Interviewer: The target is the RNA polymerase alpha subunit C-terminal domain-containing protein from Oribacterium asaccharolyticum.

Target sequence: MEKNLETFTPIEELHLMVRSYECLKRAGVDSVEKLKMLSEEDLANVRNLGRRNIVDIQRKLAEREEKNANEGNSVQNADEKC

Starting antibody Fv: VH: QVQLQESGPGLVKPSETLSLTCTVSGGPLKSLLYYWGWIRQPPGKGLEWIGSISLSGTAYYNPSLKSRVTISVDTSKNQFSLKMNSMTAADTAVYYCARLRKYFSPDDDYPDPGFVNYWGQGTLVTVSS VL: QSALTQPPSVSGAPGQRVAISCTGSSANIGAGYAVHWYQQLPRTAPKLLIYGNSKRPSGVPDRFSGSQSGTSASLVITGLQPEDEADYFCQSYDSSLKAVVFGTGTKVTVL

Predicted complex (target, then binder):
Amino acid sequence: MEKNLETFTPIEELHLMVRSYECLKRAGVDSVEKLKMLSEEDLANVRNLGRRNIVDIQRKLAEREEKNANEGNSVQNADEKC
Amino acid sequence: QVQLQESGPGLVKPSETLSLTCTVSGGPLKSLLYYWGWIRQPPGKGLEWIGSISLSGTAYYNPSLKSRVTISVDTSKNQFSLKMNSMTAADTAVYYCARLRKYFSPDDDYPDPGFVNYWGQGTLVTVSS
Amino acid sequence: QSALTQPPSVSGAPGQRVAISCTGSSANIGAGYAVHWYQQLPRTAPKLLIYGNSKRPSGVPDRFSGSQSGTSASLVITGLQPEDEADYFCQSYDSSLKAVVFGTGTKVTVL
Repeated sequence: MEKNLETFTPIEELHLMVRSYECLKRAGVDSVEKLKMLSEEDLANVRNLGRRNIVDIQRKLAEREEKNANEGNSVQNADEKC
Repeated sequence: QVQLQESGPGLVKPSETLSLTCTVSGGPLKSLLYYWGWIRQPPGKGLEWIGSISLSGTAYYNPSLKSRVTISVDTSKNQFSLKMNSMTAADTAVYYCARLRKYFSPDDDYPDPGFVNYWGQGTLVTVSS
Repeated sequence: QSALTQPPSVSGAPGQRVAISCTGSSANIGAGYAVHWYQQLPRTAPKLLIYGNSKRPSGVPDRFSGSQSGTSASLVITGLQPEDEADYFCQSYDSSLKAVVFGTGTKVTVL
């Protein structure tokens, strides 16, 4: 677990499709941290989420994970150039 | 950071059952993005995927091994396990536990099974009489 | 036979370019399944090197690059260095086998 698990990242930061955003908010999933705690089965049980929405949610999470890792490396590389 | 550590016996007699456990630290097993799997490598040889499991409990096995392999999950201990029956000398290998990350191609409505982004340290299992 | 075939070995002098092929079929790479690459240093676990055909995870130098065309993929190492001496494996998914498949492996030797 990350040492900062108690942080709150609004679900809006994932830039989800409108239906995905609305369905997650209605289900009480209002943060990236809460979304990460769901299983695929939990996500499939969210009312009105279709398969395309579920895959897009997962893609956006994956993209965010990759961006966060690259920002750490970019900071190290920037220090090197200075 | 996520770490995976294999545990279990290093020596197994022919025809007996191998039982290995992977302990995951630095992150939970429950995830929308990952499968948890086992891969083996005979000494000096290549890599062979044994199988993977999602937290929904759906397991996927290499068909060449499927009849004798079971992968299971214990979320309370943050562990997943491998059982392999009817071990023979041909099963002597380093066994790795692994976290596989789903790969989401652009415009694809179905993620492919993905890649291994974390490997365990590996544990040598020797099958010997 | 193996679903993904690699040359057993390639070699190059420091600073040179080497390329490792990964030859698949219409059931795997040709079906659109991405190719991933792993580096395995002697007596260590493999390490992810390239994923999604060409993406580098954090910490992998940009002298490593991957590409895919048709039913095959390629890993290129430019500016070859002594620490690049290792085994390299490609990996994909095969829809006919319903299995994750690894390439046969390539030993890179730095002369």

Designer: Every structure and every change in binding described here is a computed prediction rather than a measurement.

Interviewer: Numbering each chain sequentially, the first trial makes heavy S31G and L32Y in CDR-H1. What happens?

Designer: The pair is predicted to destabilize the complex greatly, so the starting design remains the parent sequence. Heavy Ser31 only grazes the target's Leu38, but heavy Leu32 nestles against the target's Leu35, Leu38, Ser39, Glu40 and Leu43, and its backbone hydrogen-bonds to Gln58. The variant has no reliable placement on the target. Tyrosine may be too bulky here, though glycine could also loosen the loop.

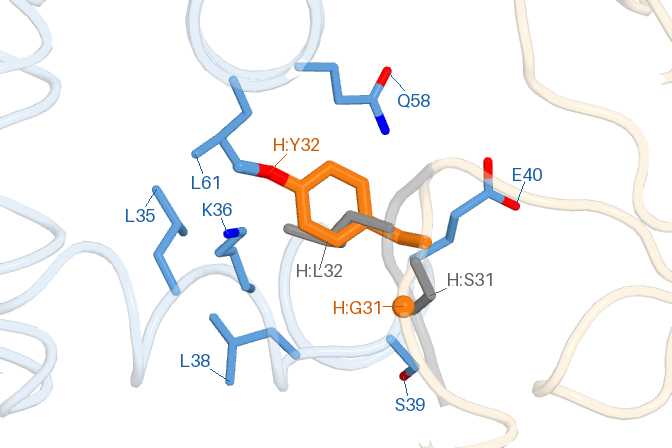
Heavy L32Y and S31G near the target's Leu35, Leu38, Glu40 and Gln58, with old side chains gray, new ones orange and target residues blue. Throughout, dashed lines are the polar contacts of just the one model drawn; a bond that most other predictions lack is treated as absent in the text.

Interviewer: What about heavy L32E with light S58P?

Designer: That is far inferior by the score and is dropped. No trustworthy structure emerges, so I can only reason from the old contacts. Glutamate would put a negative charge among the target's leucines and beside its Glu40. Proline in CDR-L2 would remove the hydroxyl of light Ser58, which hydrogen-bonds to the target's Asn73. Either could be costly.

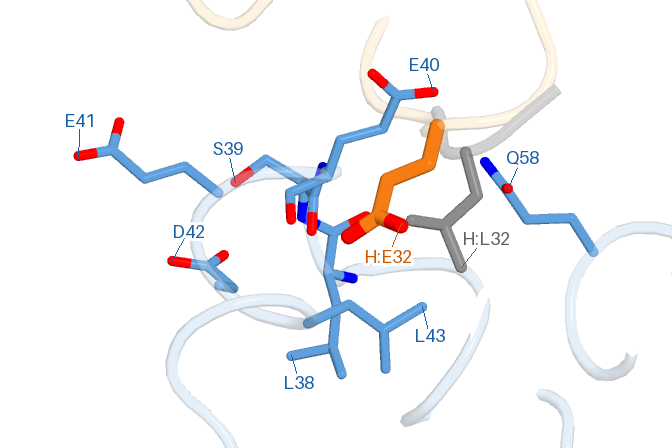
Heavy L32E overlaid on the parent's pose, near the target's Leu38, Glu40, Asp42 and Leu43.

Interviewer: Next come heavy L33A and F104Y.

Designer: A large destabilization is predicted, and neither is kept. Heavy Leu33 lies against the target's Gln58, Leu61 and Ala62, while heavy Phe104 in CDR-H3 covers Gln58, Arg59 and Ala62 of the same helix. Alanine would shrink one nonpolar contact, and tyrosine would add a polar hydroxyl to the other. The new arrangement is too uncertain to show which matters.

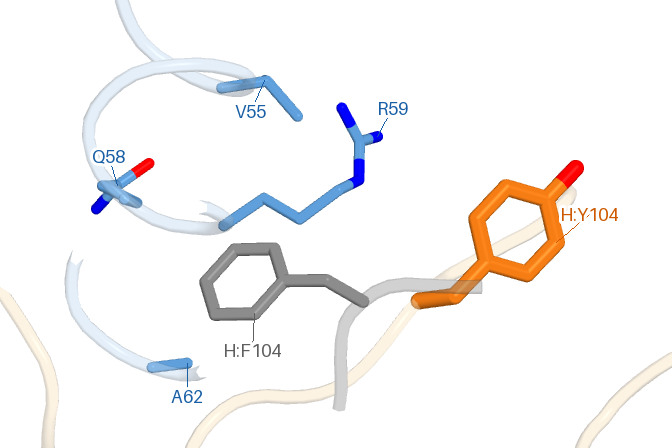
Heavy F104Y overlaid on the parent's pose, beside the target's Val55, Gln58, Arg59 and Ala62.

Interviewer: How does heavy L32H fare alongside heavy K102N?

Designer: By the score it is much inferior, and the parent sequence stays. Histidine brings a rigid, polar ring to the leucine's site. Asparagine takes away the charge that lets heavy Lys102 form a salt bridge with the target's Glu40. Both replacements may disturb the area around that glutamate, but the model cannot place this variant with confidence.

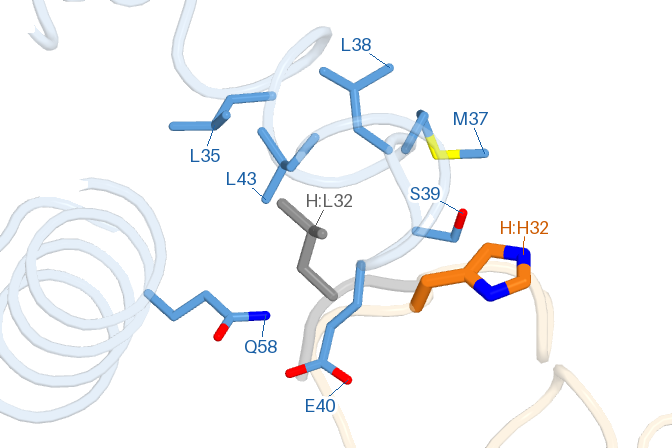
Heavy L32H among the target's Leu35, Leu38, Glu40 and Leu43.

Interviewer: And heavy F104W with D109T, both in CDR-H3?

Designer: They are predicted to destabilize the complex and are set aside. Tryptophan is still aromatic, but it needs more room on the target helix than phenylalanine does. Threonine cannot keep the salt bridge between heavy Asp109 and the target's Arg52. These are only possible causes, since the variant's contacts are unresolved.

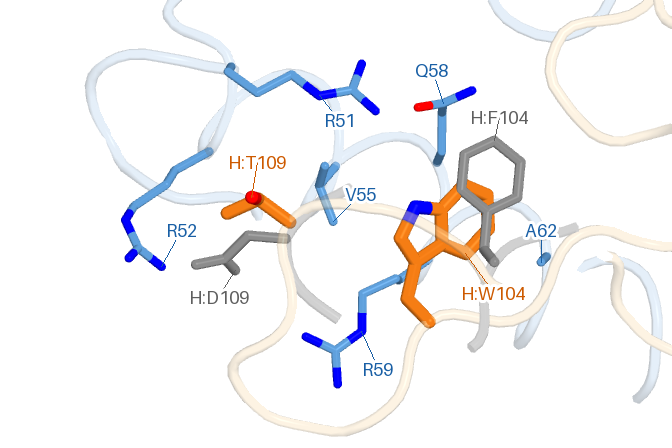
Heavy F104W and D109T near the target's Arg52, Val55, Arg59 and Ala62.

Interviewer: Suppose those positions take heavy F104T and D109E instead.

Designer: The result is far inferior by the score, so it is discarded. Glutamate preserves the charge facing the target's Arg52, though with a longer reach, while threonine gives up the broad ring that lies on the helix. I suspect the missing ring, but there is no dependable structure, and the replacements come together.

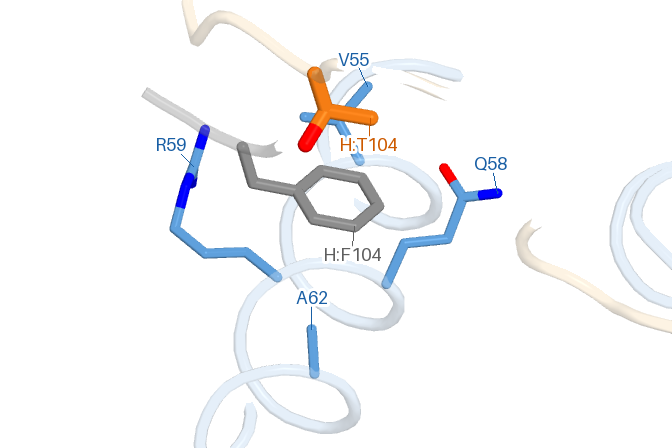
Heavy F104T beside the target's Val55, Gln58, Arg59 and Ala62.

Interviewer: What comes of heavy L32S and S105P?

Designer: This pair is predicted to stabilize the complex and becomes the parent sequence. Heavy Ser32 gives up the leucine's packing on the target's Leu35, Leu38 and Leu43, yet still touches Ser39 and Glu40, keeps the backbone bond to Gln58 and now packs against it. It also gains a backbone-to-backbone hydrogen bond with the target's Leu38, while heavy Lys30 loses its contacts with Met37 and Leu38. In CDR-H3, heavy Ser105 only brushed the target's Arg59, whereas the proline's backbone hydrogen-bonds to it.

Interviewer: Why might that trade work?

Designer: A small side chain may let CDR-H1 settle against the target's backbone, which would also fit the poor showing of tyrosine, glutamate and histidine there. Proline may hold CDR-H3 in a useful shape. This trial cannot divide the credit.

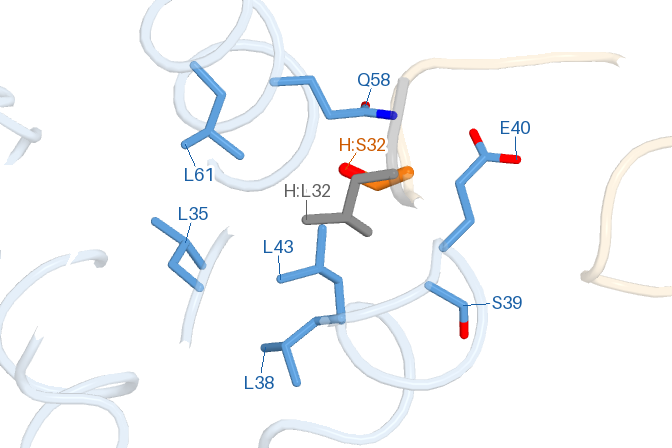
Heavy L32S near the target's Leu38, Ser39, Glu40 and Gln58.

Interviewer: From there, what do heavy L33I and K102Y do?

Designer: They are predicted to destabilize the complex severely and are not retained. Isoleucine branches closer to the backbone than leucine, so it may sit badly against the target's Gln58, Leu61 and Ala62. Tyrosine cannot form the lysine's salt bridge with the target's Glu40. With no credible binding geometry for the variant, both explanations remain tentative.

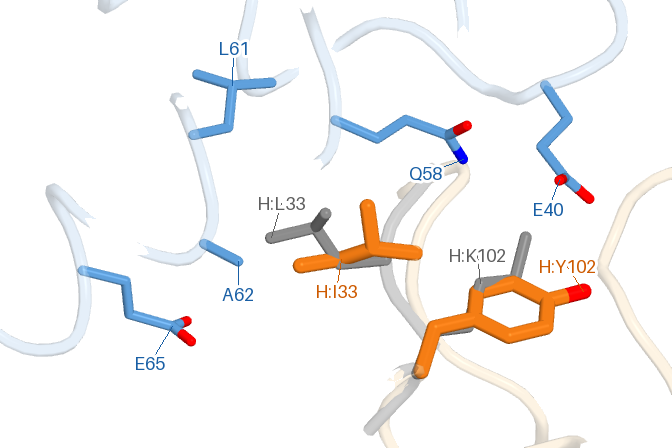
Heavy L33I and K102Y overlaid on the parent's pose, near the target's Glu40, Gln58, Leu61 and Ala62.

Interviewer: Then take heavy Y35L with D108S.

Designer: That combination is superior by the score, and both enter the parent sequence. Heavy position 35 in CDR-H1 has no lasting contact with the target as either tyrosine or leucine. Heavy Ser108 makes the same backbone hydrogen bond to the target's Arg59 that aspartate did, so that bond needs no negative charge. The contacts do not explain the gain.

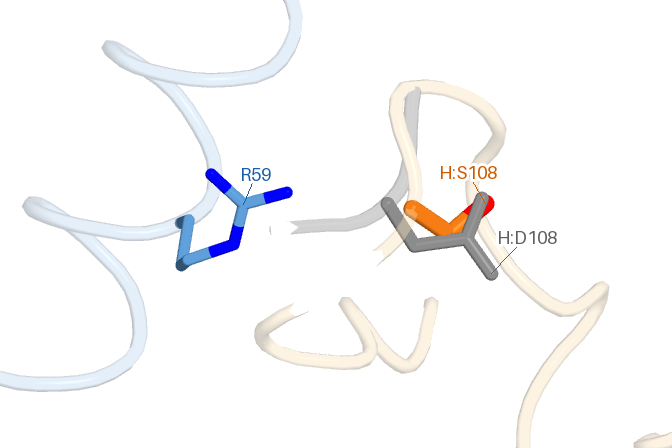
Heavy D108S beside the target's Arg59.

Interviewer: How about heavy Y110D and light S58T?

Designer: The score is essentially unchanged, and the parent sequence stands. Heavy Tyr110 packs against the target's Arg51 and hydrogen-bonds to it, and aspartate substitutes a salt bridge. Light Thr58 leaves the target's Asn73 and bonds instead to Asn70 and the backbone of Ala69. Elsewhere, heavy Pro111 meets the target's Val55, and light Lys55 pairs with its Glu66. The new contacts seem roughly to balance those given up.

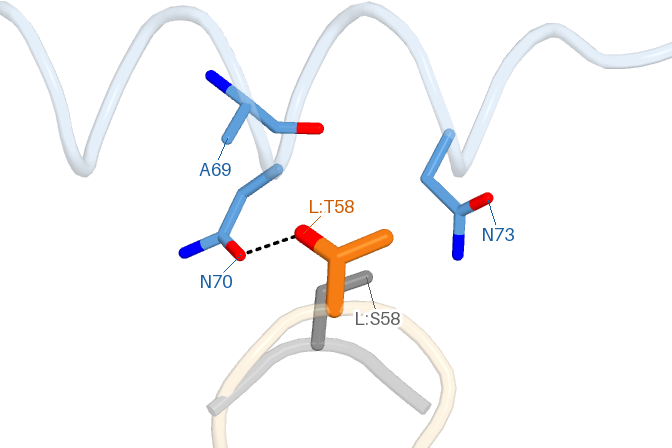
Light S58T near the target's Ala69, Asn70 and Asn73.

Interviewer: What is the outcome for heavy L55A and light A34G?

Designer: Together they are predicted to stabilize the complex, and both are carried forward. They sit in CDR-H2 and CDR-L1 respectively, and neither position touches the target consistently, before or after. Heavy Tyr110 even loses its hydrogen bond to the target's Arg51. Smaller side chains might let the loops relax, but the contacts offer no explanation.

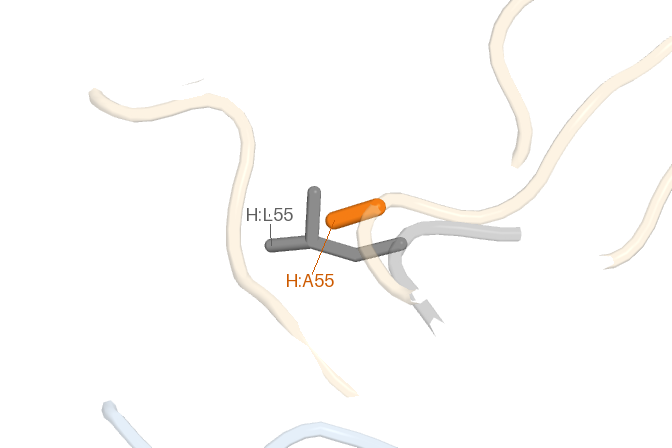
Heavy L55A, with no target residue close enough to be drawn.

Interviewer: Now heavy S56N is paired with D109T.

Designer: The prediction is about level with the parent sequence, so neither is adopted. Heavy Ser56 in CDR-H2 rests against the target's Glu41, and asparagine adds a hydrogen bond to it. Heavy Thr109 still touches the target's Arg52 but loses the salt bridge. The effects may cancel, or both may be small. Either way, that salt bridge appears dispensable in this setting.

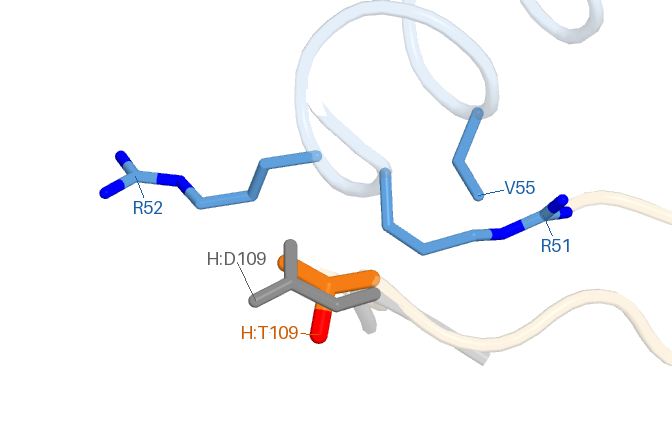
Heavy D109T near the target's Arg51, Arg52 and Val55.

Interviewer: What follows from heavy S31D and Y110M?

Designer: The variant is far inferior by the score and goes no further. Heavy Asp31, like the serine, only skims the target around Lys36, Leu38 and Ser39, while methionine loses the packing of heavy Tyr110 on the target's Arg51. The antibody also shifts. Heavy Ser54 and Thr58 gain hydrogen bonds to the target's Glu41, but heavy Ser32 stops packing on Glu40 and Gln58, and heavy Pro105 loses its bond to Arg59. The new bonds apparently cannot make up for loosening those central contacts.

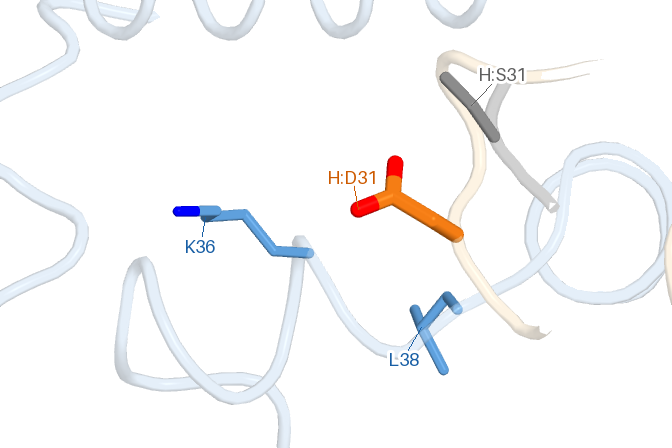
Heavy S31D near the target's Lys36 and Leu38.

Interviewer: And heavy R101K with light S58D?

Designer: Here the complex is predicted to be destabilized, so the parent sequence is kept. Lysine preserves the salt bridges from heavy position 101 to the target's Glu65 and Glu66, along with the packing on Ala62. Light Asp58 touches the target's Asn70 rather than Asn73. Those contacts say little about the cause. Arginine may hold two carboxylates better, or aspartate may be unwelcome beside this glutamate-rich stretch.

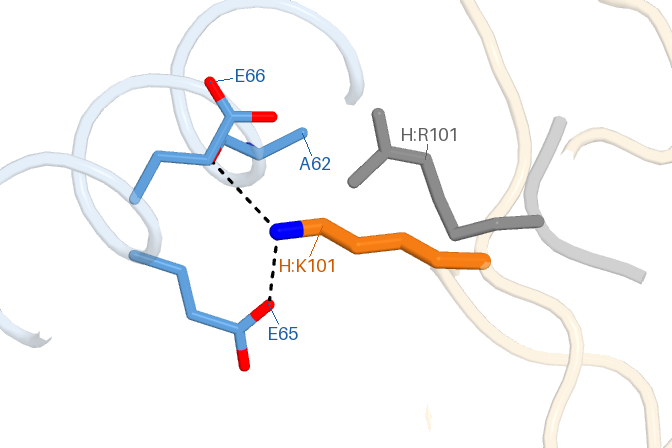
Heavy R101K beside the target's Ala62, Glu65 and Glu66.

Interviewer: What about heavy K30D and S32L?

Designer: These are predicted to destabilize the complex considerably, and both are rejected. Heavy Lys30 packs on the target's Ser39 and forms a salt bridge with Asp42, whereas aspartate loses both and only grazes Met1 and Met37. Restoring heavy Leu32 recovers packing on the target's Leu38 and Leu43 but forfeits the backbone-to-backbone bond with Leu38. Heavy Arg101 gains a bond to the backbone of the target's Ala62, evidently too little to compensate. Charge reversal near an acidic patch is a plausible cause, and the leucine may contribute.

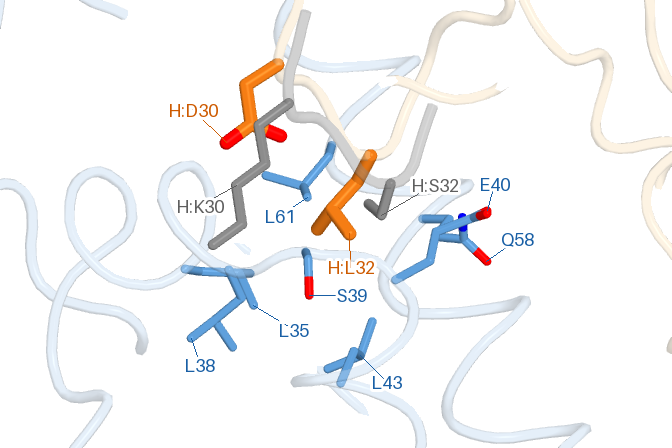
Heavy S32L and K30D near the target's Leu38, Ser39, Glu40 and Leu43.

Interviewer: How do heavy P111Y and D112T turn out?

Designer: Superior by the score, and they join the parent sequence. Heavy Pro111 packs on the target's Val55, while tyrosine reaches Glu40, lying against it and forming a hydrogen bond. Heavy position 112 has no steady contact in either form. Nearby, heavy Phe104 picks up the target's Val55 and a backbone bond to Arg59, and heavy Ser108 adds another bond to that arginine. CDR-H3 seems to seat more fully, which could owe something to either replacement.

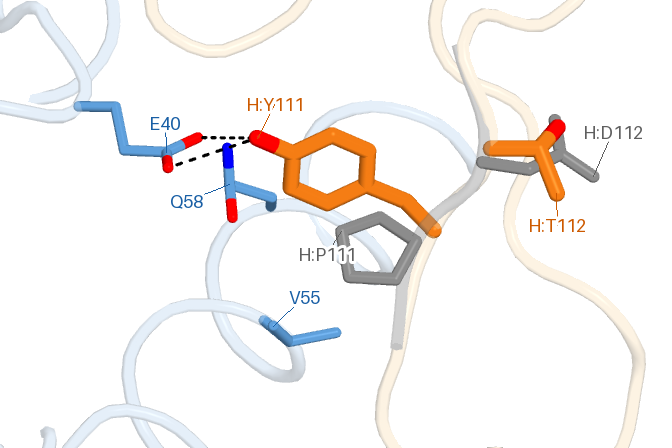
Heavy P111Y and D112T near the target's Glu40, Val55 and Gln58.

Interviewer: What happens with heavy P105V and P106G?

Designer: That variant is inferior by the score and is left behind. Valine loses the backbone bond that heavy Pro105 makes to the target's Arg59, and heavy position 106 stays at the fringe of that arginine. Heavy Phe104 and Ser108 each lose a bond to it too, and heavy Arg101 stops packing on the target's Glu66. Removing two prolines probably loosens the loop shape that supports these contacts.

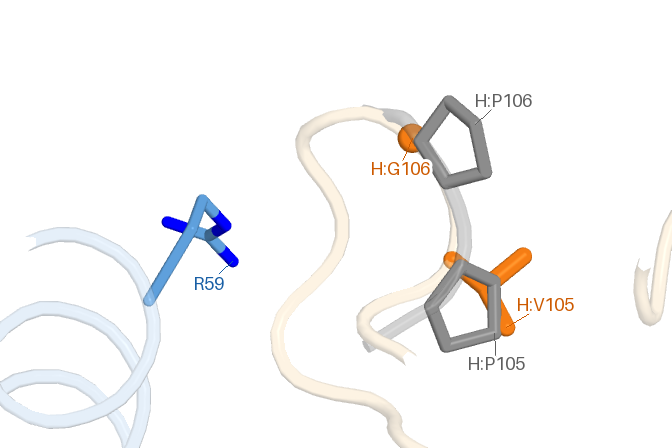
Heavy P105V and P106G near the target's Arg59.

Interviewer: Which design is best overall?

Designer: The one carrying heavy L32S, Y35L, L55A, S105P, D108S, P111Y and D112T, plus light A34G. It is far superior to the start by the score, and its interface is predicted with confidence.

Final sequence: VH: QVQLQESGPGLVKPSETLSLTCTVSGGPLKSSLYLWGWIRQPPGKGLEWIGSISASGTAYYNPSLKSRVTISVDTSKNQFSLKMNSMTAADTAVYYCARLRKYFPPDSDYYTPGFVNYWGQGTLVTVSS VL: QSALTQPPSVSGAPGQRVAISCTGSSANIGAGYGVHWYQQLPRTAPKLLIYGNSKRPSGVPDRFSGSQSGTSASLVITGLQPEDEADYFCQSYDSSLKAVVFGTGTKVTVL

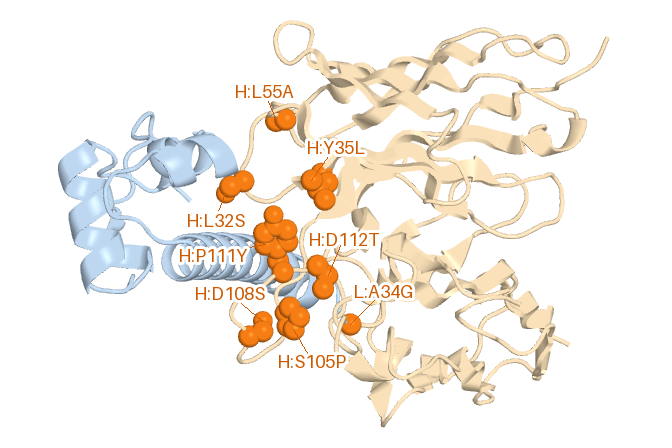
The whole final complex, with the target pale blue, the binder pale orange and side chains that differ from the start as orange spheres.

Interviewer: So what does this target want from a binder?

Designer: The predictions favor nonpolar side chains, heavy Leu33 and Phe104, on the target helix from Val55 to Ala62. They favor small heavy Ser32 by the backbone of the target's Leu38, and a proline-containing CDR-H3 in which heavy Phe104, Pro105 and Ser108 hydrogen-bond to the target's Arg59.

Around that core, the target's acids take positive partners: heavy Lys30 for Asp42, heavy Lys102 for Glu40, heavy Arg101 for Glu65 and Glu66, and light Lys55 for Glu66. Tyrosines add hydrogen bonds, with heavy Tyr111 reaching the target's Glu40, heavy Tyr34 its Glu65 and light Tyr51 its Glu66. The salt bridges from heavy Asp109 to the target's Arg51 and Arg52 look more negotiable.

The predictions disfavor bulky or acidic side chains at heavy position 32, acids in heavy positions 30 and 31, reshaping heavy Leu33 or Phe104, and removing those heavy-chain positive charges or the prolines at heavy positions 105 and 106. Since every replacement comes paired with another, each of these preferences is an inference.